Our target was holo-[acyl-carrier-protein] synthase from Polaromonas sp., possibly a single domain of it: MIYGVGTDICDVRRIRASLERHGERLAQKILSEAELATWKERSERWPDRGVRYLATRFSAKEAFSKAIGLGMRMPMTWRHCEISKAASGKPEIVLHGPLKDWFETRQLSVHVSVTDENEYAASFCVVEKNDF
We started from this nanobody, its residues numbered straight along the chain: QVQLQESGGGLVQAGGSLRLSCAASGTEFSLNTMGWYRQAPGKEREFVATIFSSGSTNYADSVKGRFTISRDNAKNTVYLQMNSLKPEDTAVYYCAVRDVLSGGEYYWGQGTQVTVSS

Predicted structure:
């Protein structure tokens, strides 16, 4: 059964401007430890790819936030909602901390799709309730 | 530090309209989720509306179709347009932010009183 769906469109230019103002501190607040390592590697080699990486992860986490319906409530935090890759390269959401506990207690599962084009990153998230 | 200042509250007759404003400072406004909550006397603070950085919105069922949340990133301001007001909308209205730079901590304004008379 579908528990919720969420979409988000992130303007990459807003992420770029925020990174210029706050540097790595911004990335540290949005990204998990694993994501932060990837962001640092990409940013060092290709600054624009670092900006896009951050924008895609922000977009995916916002889509997830909308799908679970918590709005402005705990335990939703960006760094606990990690976007990882399966062996196939397919994006997956890996949850951590209180957010993981909240999600599993409700017997939920999640699917995510992420893309970017020009000035925008877009994500779509489906959360299902696993009855039984 | 994040600071939120609400304005636009007041006394209005049932069926009337008000527009609340909330000016934000000390934060990365364009990336933040903003919201409005309200608290009537003797009740707990309740959710009214949320606007995400993308512009997507959510509303409490009790205000859907009557209230509209919006944001102006150039002015670091969020608005709540309240139409078709009812006596039960009487409350202190609070602006709220889920602040990216704090990792998702919530900050609240001081509140503005809205009173709807019969």
């Amino acid at each position: 059964m579908i528990y919720g769906v969420g979409t988000d469109i992130c303007d990459v230019r807003r992420i770029r401007a925020s990174l210029e103002r706050h540097g790595e501190r911004l990335a540290q607040k949005i990204l998990s430890e694993a994501e932060l390592a990837t962001w640092k590697e990409r940013s060092e080699r290709w600054p624009d790819r670092g900006v896009r990486y951050l924008a895609t992860r922000f977009s995916a986490k916002e889509a997830f936030s909308k799908a679970i319906g918590l709005g402005m409530r705990m335990p939703m935090t960006w760094r606990h909602c990690e976007i990882s890759k399966a062996a196939s390269g397919k994006p997956e959401i890996v949850l951590h901390g209180p957010l993981k506990d909240w999600f599993e207690t409700r017997q939920l599962s999640v699917h995510v799709s992420v893309t970017d084009e020009n000035e925008y990153a877009a994500s779509f998230c489906v959360v299902e309730k696993n009855d039984f | 530090q994040v600071q939120l200042q609400e304005s636009g509250g007041g006394l209005v007759q049932a069926g009337g309209s008000l527009r609340l404003s909330c000016a934000a400072s000390g934060t990365e406004f364009s990336l933040n989720t903003m919201g409005w909550y309200r608290q009537a006397p003797g009740k707990e603070r309740e959710f009214v509306a949320t606007i995400f950085s993308s512009g997507s919105t959510n509303y409490a069922d009790s205000v859907k179709g009557r209230f509209t949340i919006s944001r102006d990133n150039a002015k670091n301001t969020v608005y709540l347009q309240m139409n078709s007001l009812k006596p039960e909308d009487t409350a202190v209205y609070y602006c709220a932010v889920r602040d990216v730079l704090s990792g998702g901590e919530y900050y609240w304004g001081q509140g503005t009183q809205v009173t709807v008379s019969s």
Every structure and every effect I'll describe was computed, the effects by comparing how a structure prediction model scored the interfaces; nothing here was measured.

The first step made two neighboring edits in CDR2 of the starting nanobody, S53M/S54K. In terms of predicted binding, S53M/S54K was a large step backward from the current lead, which at this point was the starting nanobody itself, so it stayed. In that lead, the backbone of the binder's S53 hydrogen-bonded to the target's R14, and S54 hydrogen-bonded to D8 and K66. With methionine and lysine there, the model settled on no reliable placement, so there were no new contacts to compare. One possible reason is size: both replacements are much longer than serine.

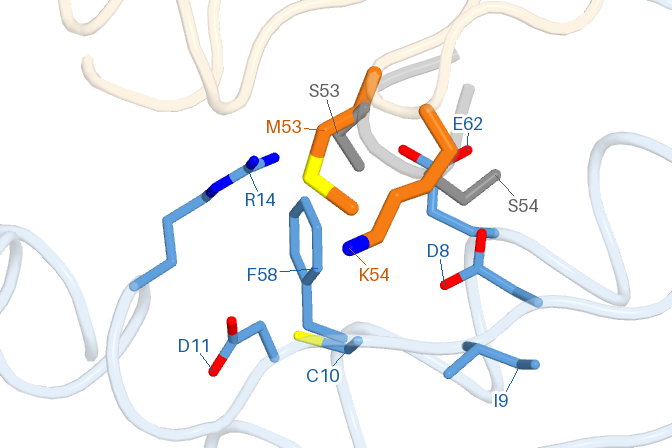
Close-up of the binder edits S53M and S54K, with the old side chains in gray, the new ones in orange and target residues including D8, R14, F58 and E62 in blue. Here and below, any dashes link polar atoms that lie close in one sampled model; the text follows the consensus of the predictions, so the two can differ.

Next we moved to CDR3, with the edit G103K. Put simply, G103K was predicted to make this binder stick to the target much less tightly, and the current lead was kept. Glycine has no side chain to speak of, and G103 only grazed the target's K29, T77 and W78. Once again the model gave no dependable placement for the new residue. A plausible reason is charge, since the edit brings a positive lysine toward K29, which is also positive.

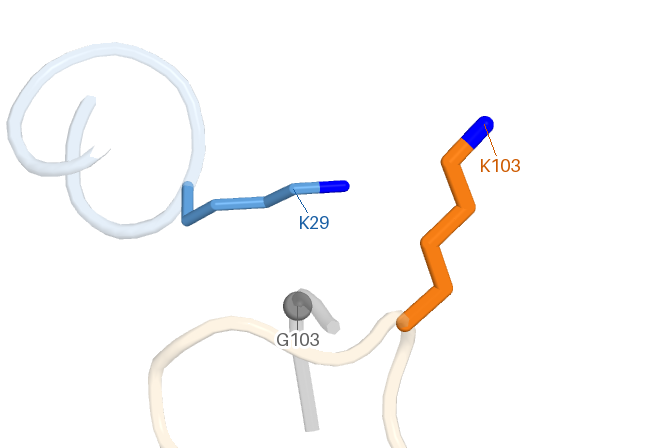
Close-up of the binder edit G103K beside target residue K29.

The third step paired an edit in CDR2 with one in CDR3, F52Y/R98K. F52Y/R98K in the binder, when compared with the current lead, produced tighter predicted binding, and the pair became the new lead. At 52 little changed: phenylalanine had packed against the target's K66, and so did tyrosine. At 98 the contacts were rearranged. Arginine had formed a salt bridge with E62, hydrogen bonds to S65 and to the backbone of G71, and a packing contact with W78. Lysine kept W78, added packing on M72 and hydrogen-bonded to the backbone of M76, but it gave up the salt bridge. The contacts don't explain the predicted gain, and with two edits made at once we can't say which one mattered.

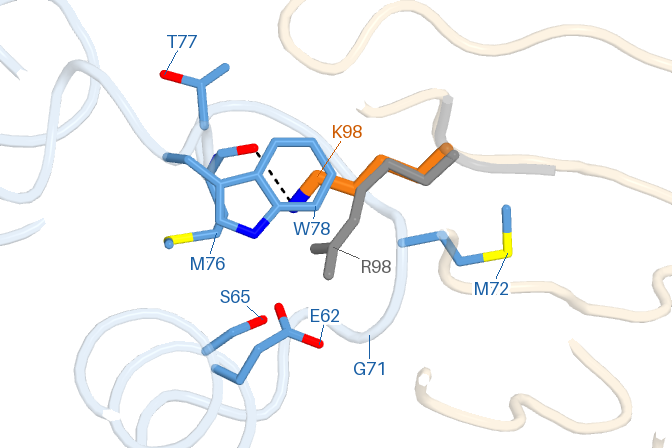
Close-up of the binder edit R98K, with target residues E62, S65, G71, M72, M76, T77 and W78.

We then went back to CDR2 for S54D. In terms of predicted binding, S54D was an improvement over the current lead, and it was carried forward. Serine had hydrogen-bonded to the target's D8 and K66. Aspartate made a salt bridge with K66 and a hydrogen bond to the backbone of I9, while packing against D8, whose negative charge matches its own. My inference is that the attraction to K66 outweighed the repulsion from D8.

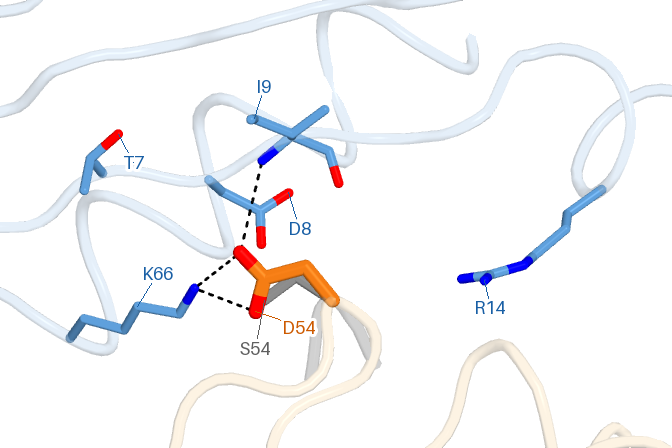
Close-up of the binder edit S54D, with target residues T7, D8, I9, R14 and K66.

The fifth step was Y106R, near the end of CDR3. Put simply, Y106R was predicted to make this binder stick to the target more tightly, so it too joined the lead. That is surprising if you count contacts. Tyrosine had packed on the target's M72, R73 and M74 and hydrogen-bonded to their backbones, whereas arginine only packed on M72. Elsewhere, the binder's S30 picked up packing on R14, and T33 lost its packing on M72. These contacts don't account for the predicted gain.

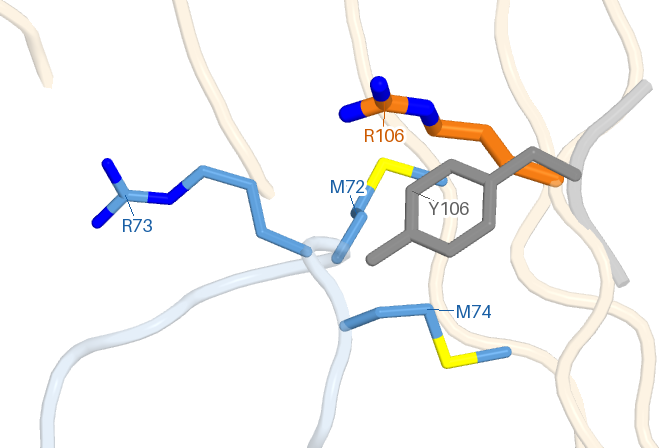
Close-up of the binder edit Y106R, with target residues M72, R73 and M74.

Then came V97M, also in CDR3. V97M in the binder, when compared with the current lead, produced roughly equivalent predicted binding, and the lead stayed as it was. Valine had only brushed the target's M72, and methionine did the same. Probably the side chain here simply has too little contact with the target for this swap to matter.

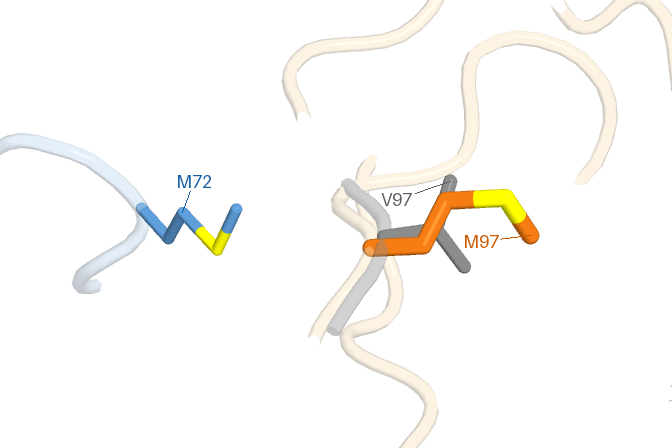
Close-up of the binder edit V97M beside target residue M72.

Step seven returned to position 98 with K98N. In terms of predicted binding, K98N was a large step backward from the current lead, and it was dropped. Lysine had packed on the target's M72 and W78 and hydrogen-bonded to the backbone of M76. Asparagine kept only M72, packing on it and hydrogen-bonding to its backbone. The binder's L101 gained packing on L26, but S30 lost R14, L31 lost F58 and A96 lost M72. The likely reason is length: asparagine is too short to cover what lysine covered.

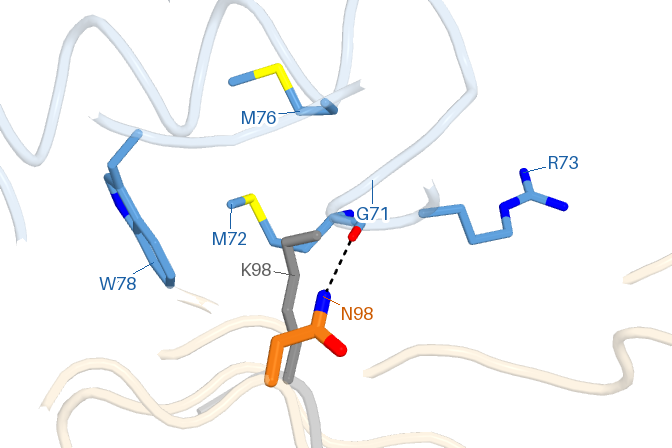
Close-up of the binder edit K98N, with target residues G71, M72, R73, M76 and W78.

Over in CDR1, the next edit was E28S. Put simply, E28S was predicted to make this binder stick to the target much less tightly, and the lead was unchanged. Glutamate had formed a salt bridge with the target's R21, hydrogen-bonded to S18 and H22, and packed on both of those. Serine kept just the hydrogen bond to S18. Contacts made by the binder's S30, D54 and A96 were lost as well. Serine carries no charge, so it can't pair with R21, and that is probably a good part of the predicted loss.

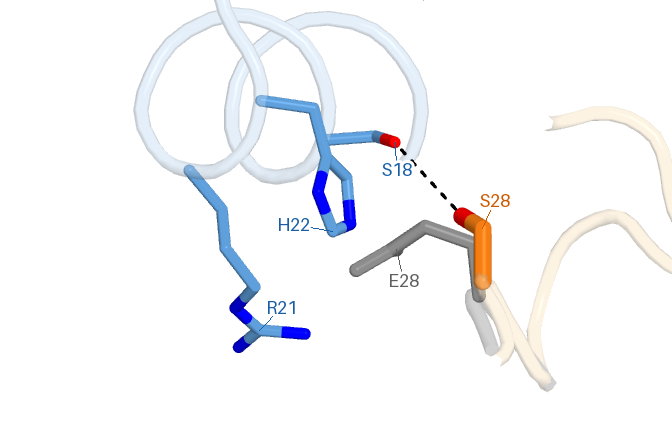
Close-up of the binder edit E28S, with target residues S18, R21 and H22.

Step nine combined CDR1 and CDR3, S30E/K98S. S30E/K98S in the binder, when compared with the current lead, produced much looser predicted binding, so the lead held. E30 kept the packing on the target's R14 and added a salt bridge to it, which looks attractive on paper. S98, however, packed only on M72, without lysine's contacts to W78 and M76. The binder's V100 gained packing on L26. A short side chain at 98 may again be the trouble, though the pairing leaves E30's share unknown.

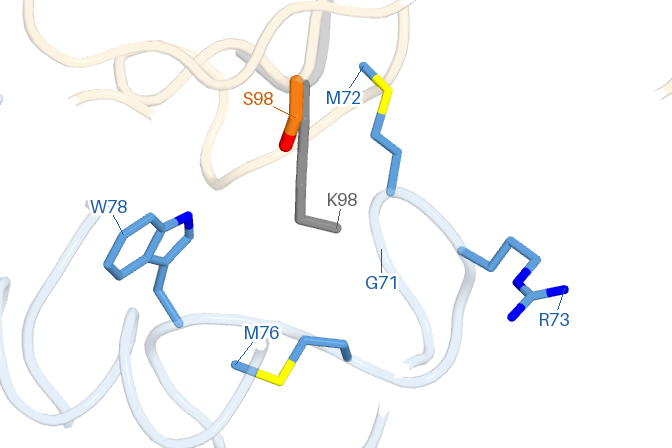
Close-up of the binder edit K98S, with target residues G71, M72, R73, M76 and W78.

We tried 98 again, this time together with a CDR1 position, in G35A/K98R. In terms of predicted binding, G35A/K98R was neither a clear gain nor a clear loss relative to the current lead, and it was not carried forward. A35 packed on the target's M72, which glycine had barely reached. R98 recovered the salt bridge with E62 and the hydrogen bond to S65, and kept the packing on M72 and W78, but lost the bond to the backbone of M76. The binder's Y37 and R106 gained contacts around M72 and R73, while A96 lost its own with M72. Arginine is long and positive like lysine, which may be why it was tolerated, but the two edits could also be masking each other.

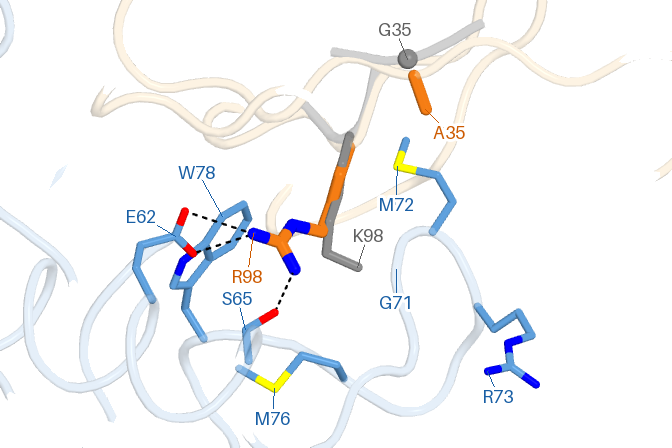
Close-up of the binder edits K98R and G35A, with target residues E62, S65, G71, M72, R73, M76 and W78.

Step eleven was S53V, in CDR2. Put simply, S53V was predicted to make this binder stick to the target about as well as before, and the lead stayed put. Serine had hydrogen-bonded to the target's E62, and its backbone to R14. Valine lost both and packed on F58 instead. The binder's L31 and V100 also gained packing, on S18 and L26. Perhaps greasy contact with an aromatic ring made up for the lost polar ones.

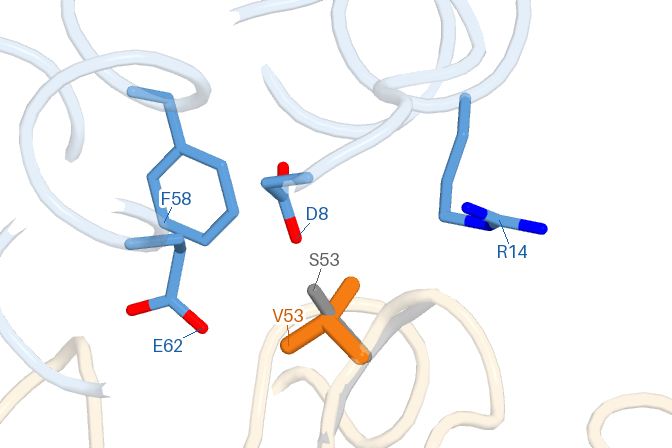
Close-up of the binder edit S53V, with target residues D8, R14, F58 and E62.

Back in CDR3, we took up G104D. G104D in the binder, when compared with the current lead, produced looser predicted binding, and it was set aside. Glycine had just skimmed the target's M74 and W78. Aspartate packed on M74 and T77 and formed a salt bridge with R79, and the binder's T33, V100 and L101 all gained packing. So the contacts improved while the prediction worsened, and they offer no explanation.

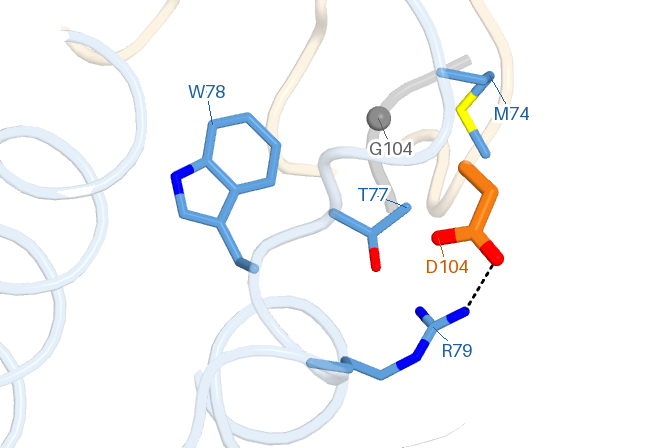
Close-up of the binder edit G104D, with target residues M74, T77, W78 and R79.

Then we changed position 52 by itself, Y52R. In terms of predicted binding, Y52R was about level with the current lead, neither a gain nor a loss, and the lead was kept. Tyrosine had packed on the target's K66. Arginine did too, and added a salt bridge with E62 and a hydrogen bond to S65. The binder's T33, Y37 and T50 gained packing on M72. Attraction to E62 may have been offset by having a second positive charge against K66.

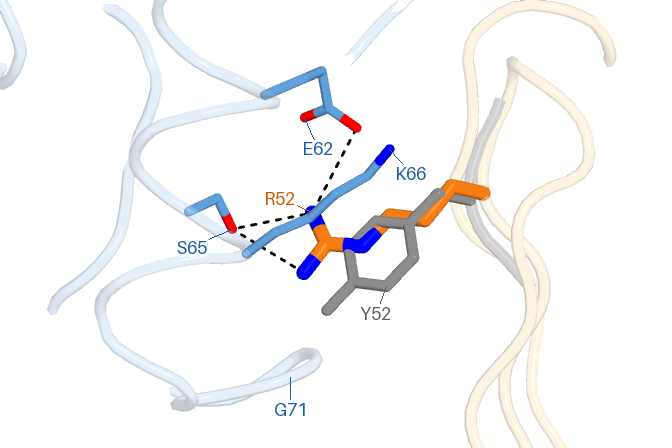
Close-up of the binder edit Y52R, with target residues E62, S65, K66 and G71.

Position 35 in CDR1 came up again with G35I. Put simply, G35I was predicted to make this binder stick to the target much less tightly, and it went no further. Isoleucine packed on the target's M72, as alanine had, and the binder's A96 lost its packing there. Isoleucine is far bulkier than glycine or alanine, so crowding is a reasonable guess.

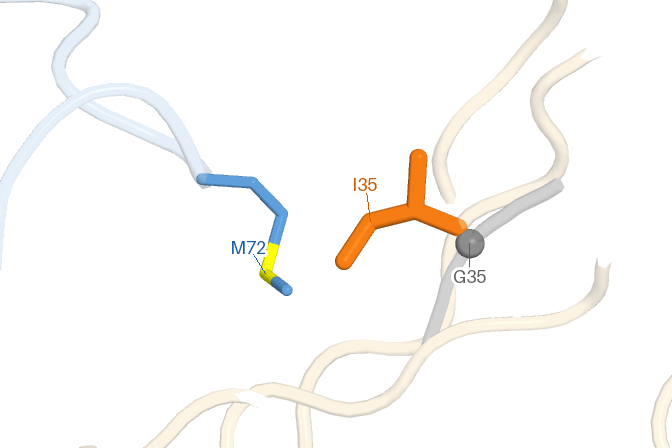
Close-up of the binder edit G35I beside target residue M72.

Step fifteen changed two neighbors in CDR3, E105Y/R106Y. E105Y/R106Y in the binder, when compared with the current lead, produced much looser predicted binding, so the lead survived. Position 105 had no steady contact with the target before or after. Y106 regained hydrogen bonds to the backbones of M72 and R73, and packed on M72, R73 and M74. The binder's V100 gained L26. More contacts again came with a worse prediction, which they don't explain, and the two edits can't be told apart.

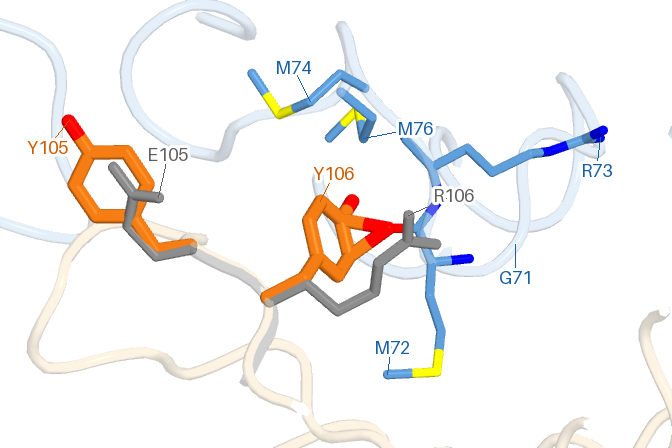
Close-up of the binder edits R106Y and E105Y, with target residues G71, M72, R73, M74 and M76.

That leaves the lead from step five as the best design overall, carrying F52Y, R98K, S54D and Y106R, and predicted to bind far better than the starting nanobody: QVQLQESGGGLVQAGGSLRLSCAASGTEFSLNTMGWYRQAPGKEREFVATIYSDGSTNYADSVKGRFTISRDNAKNTVYLQMNSLKPEDTAVYYCAVKDVLSGGERYWGQGTQVTVSS

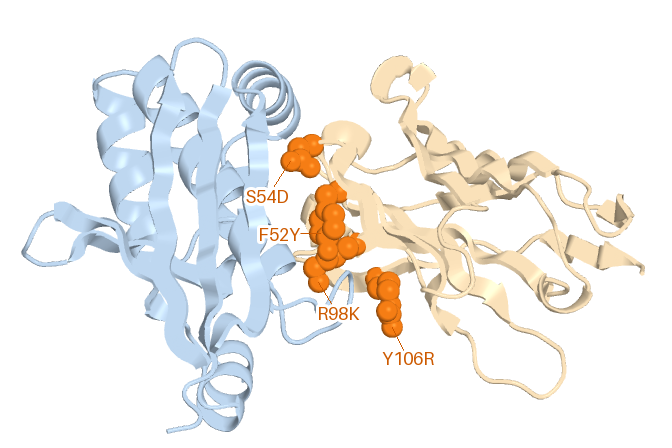
The whole final complex, with the target in pale blue, the binder in pale orange and the side chains that differ from the start as orange spheres.

So what does this target want from a binder, as far as the predictions go? They favor an acid at 28, facing R21, and a short acid at 54, facing K66. At 98 they favor a long, positive side chain that reaches M72 and W78: lysine led, arginine held level alongside G35A, and asparagine fell well behind, as did serine alongside S30E. At 106 they prefer arginine to tyrosine, for reasons the contacts don't show. Position 52 accepts tyrosine or arginine over K66, and 53 accepts serine or valine. L31, V100 and L101 supply greasy packing against I15, L26, F58, I30, W78 and H22, though we never varied them. As for what to avoid, the predictions warn against isoleucine at 35, lysine at 103 and aspartate at 104, and against the methionine and lysine pair at 53 and 54, where the blame can't be divided. And they warn against simply counting contacts, because several edits that added them were still predicted to bind less well.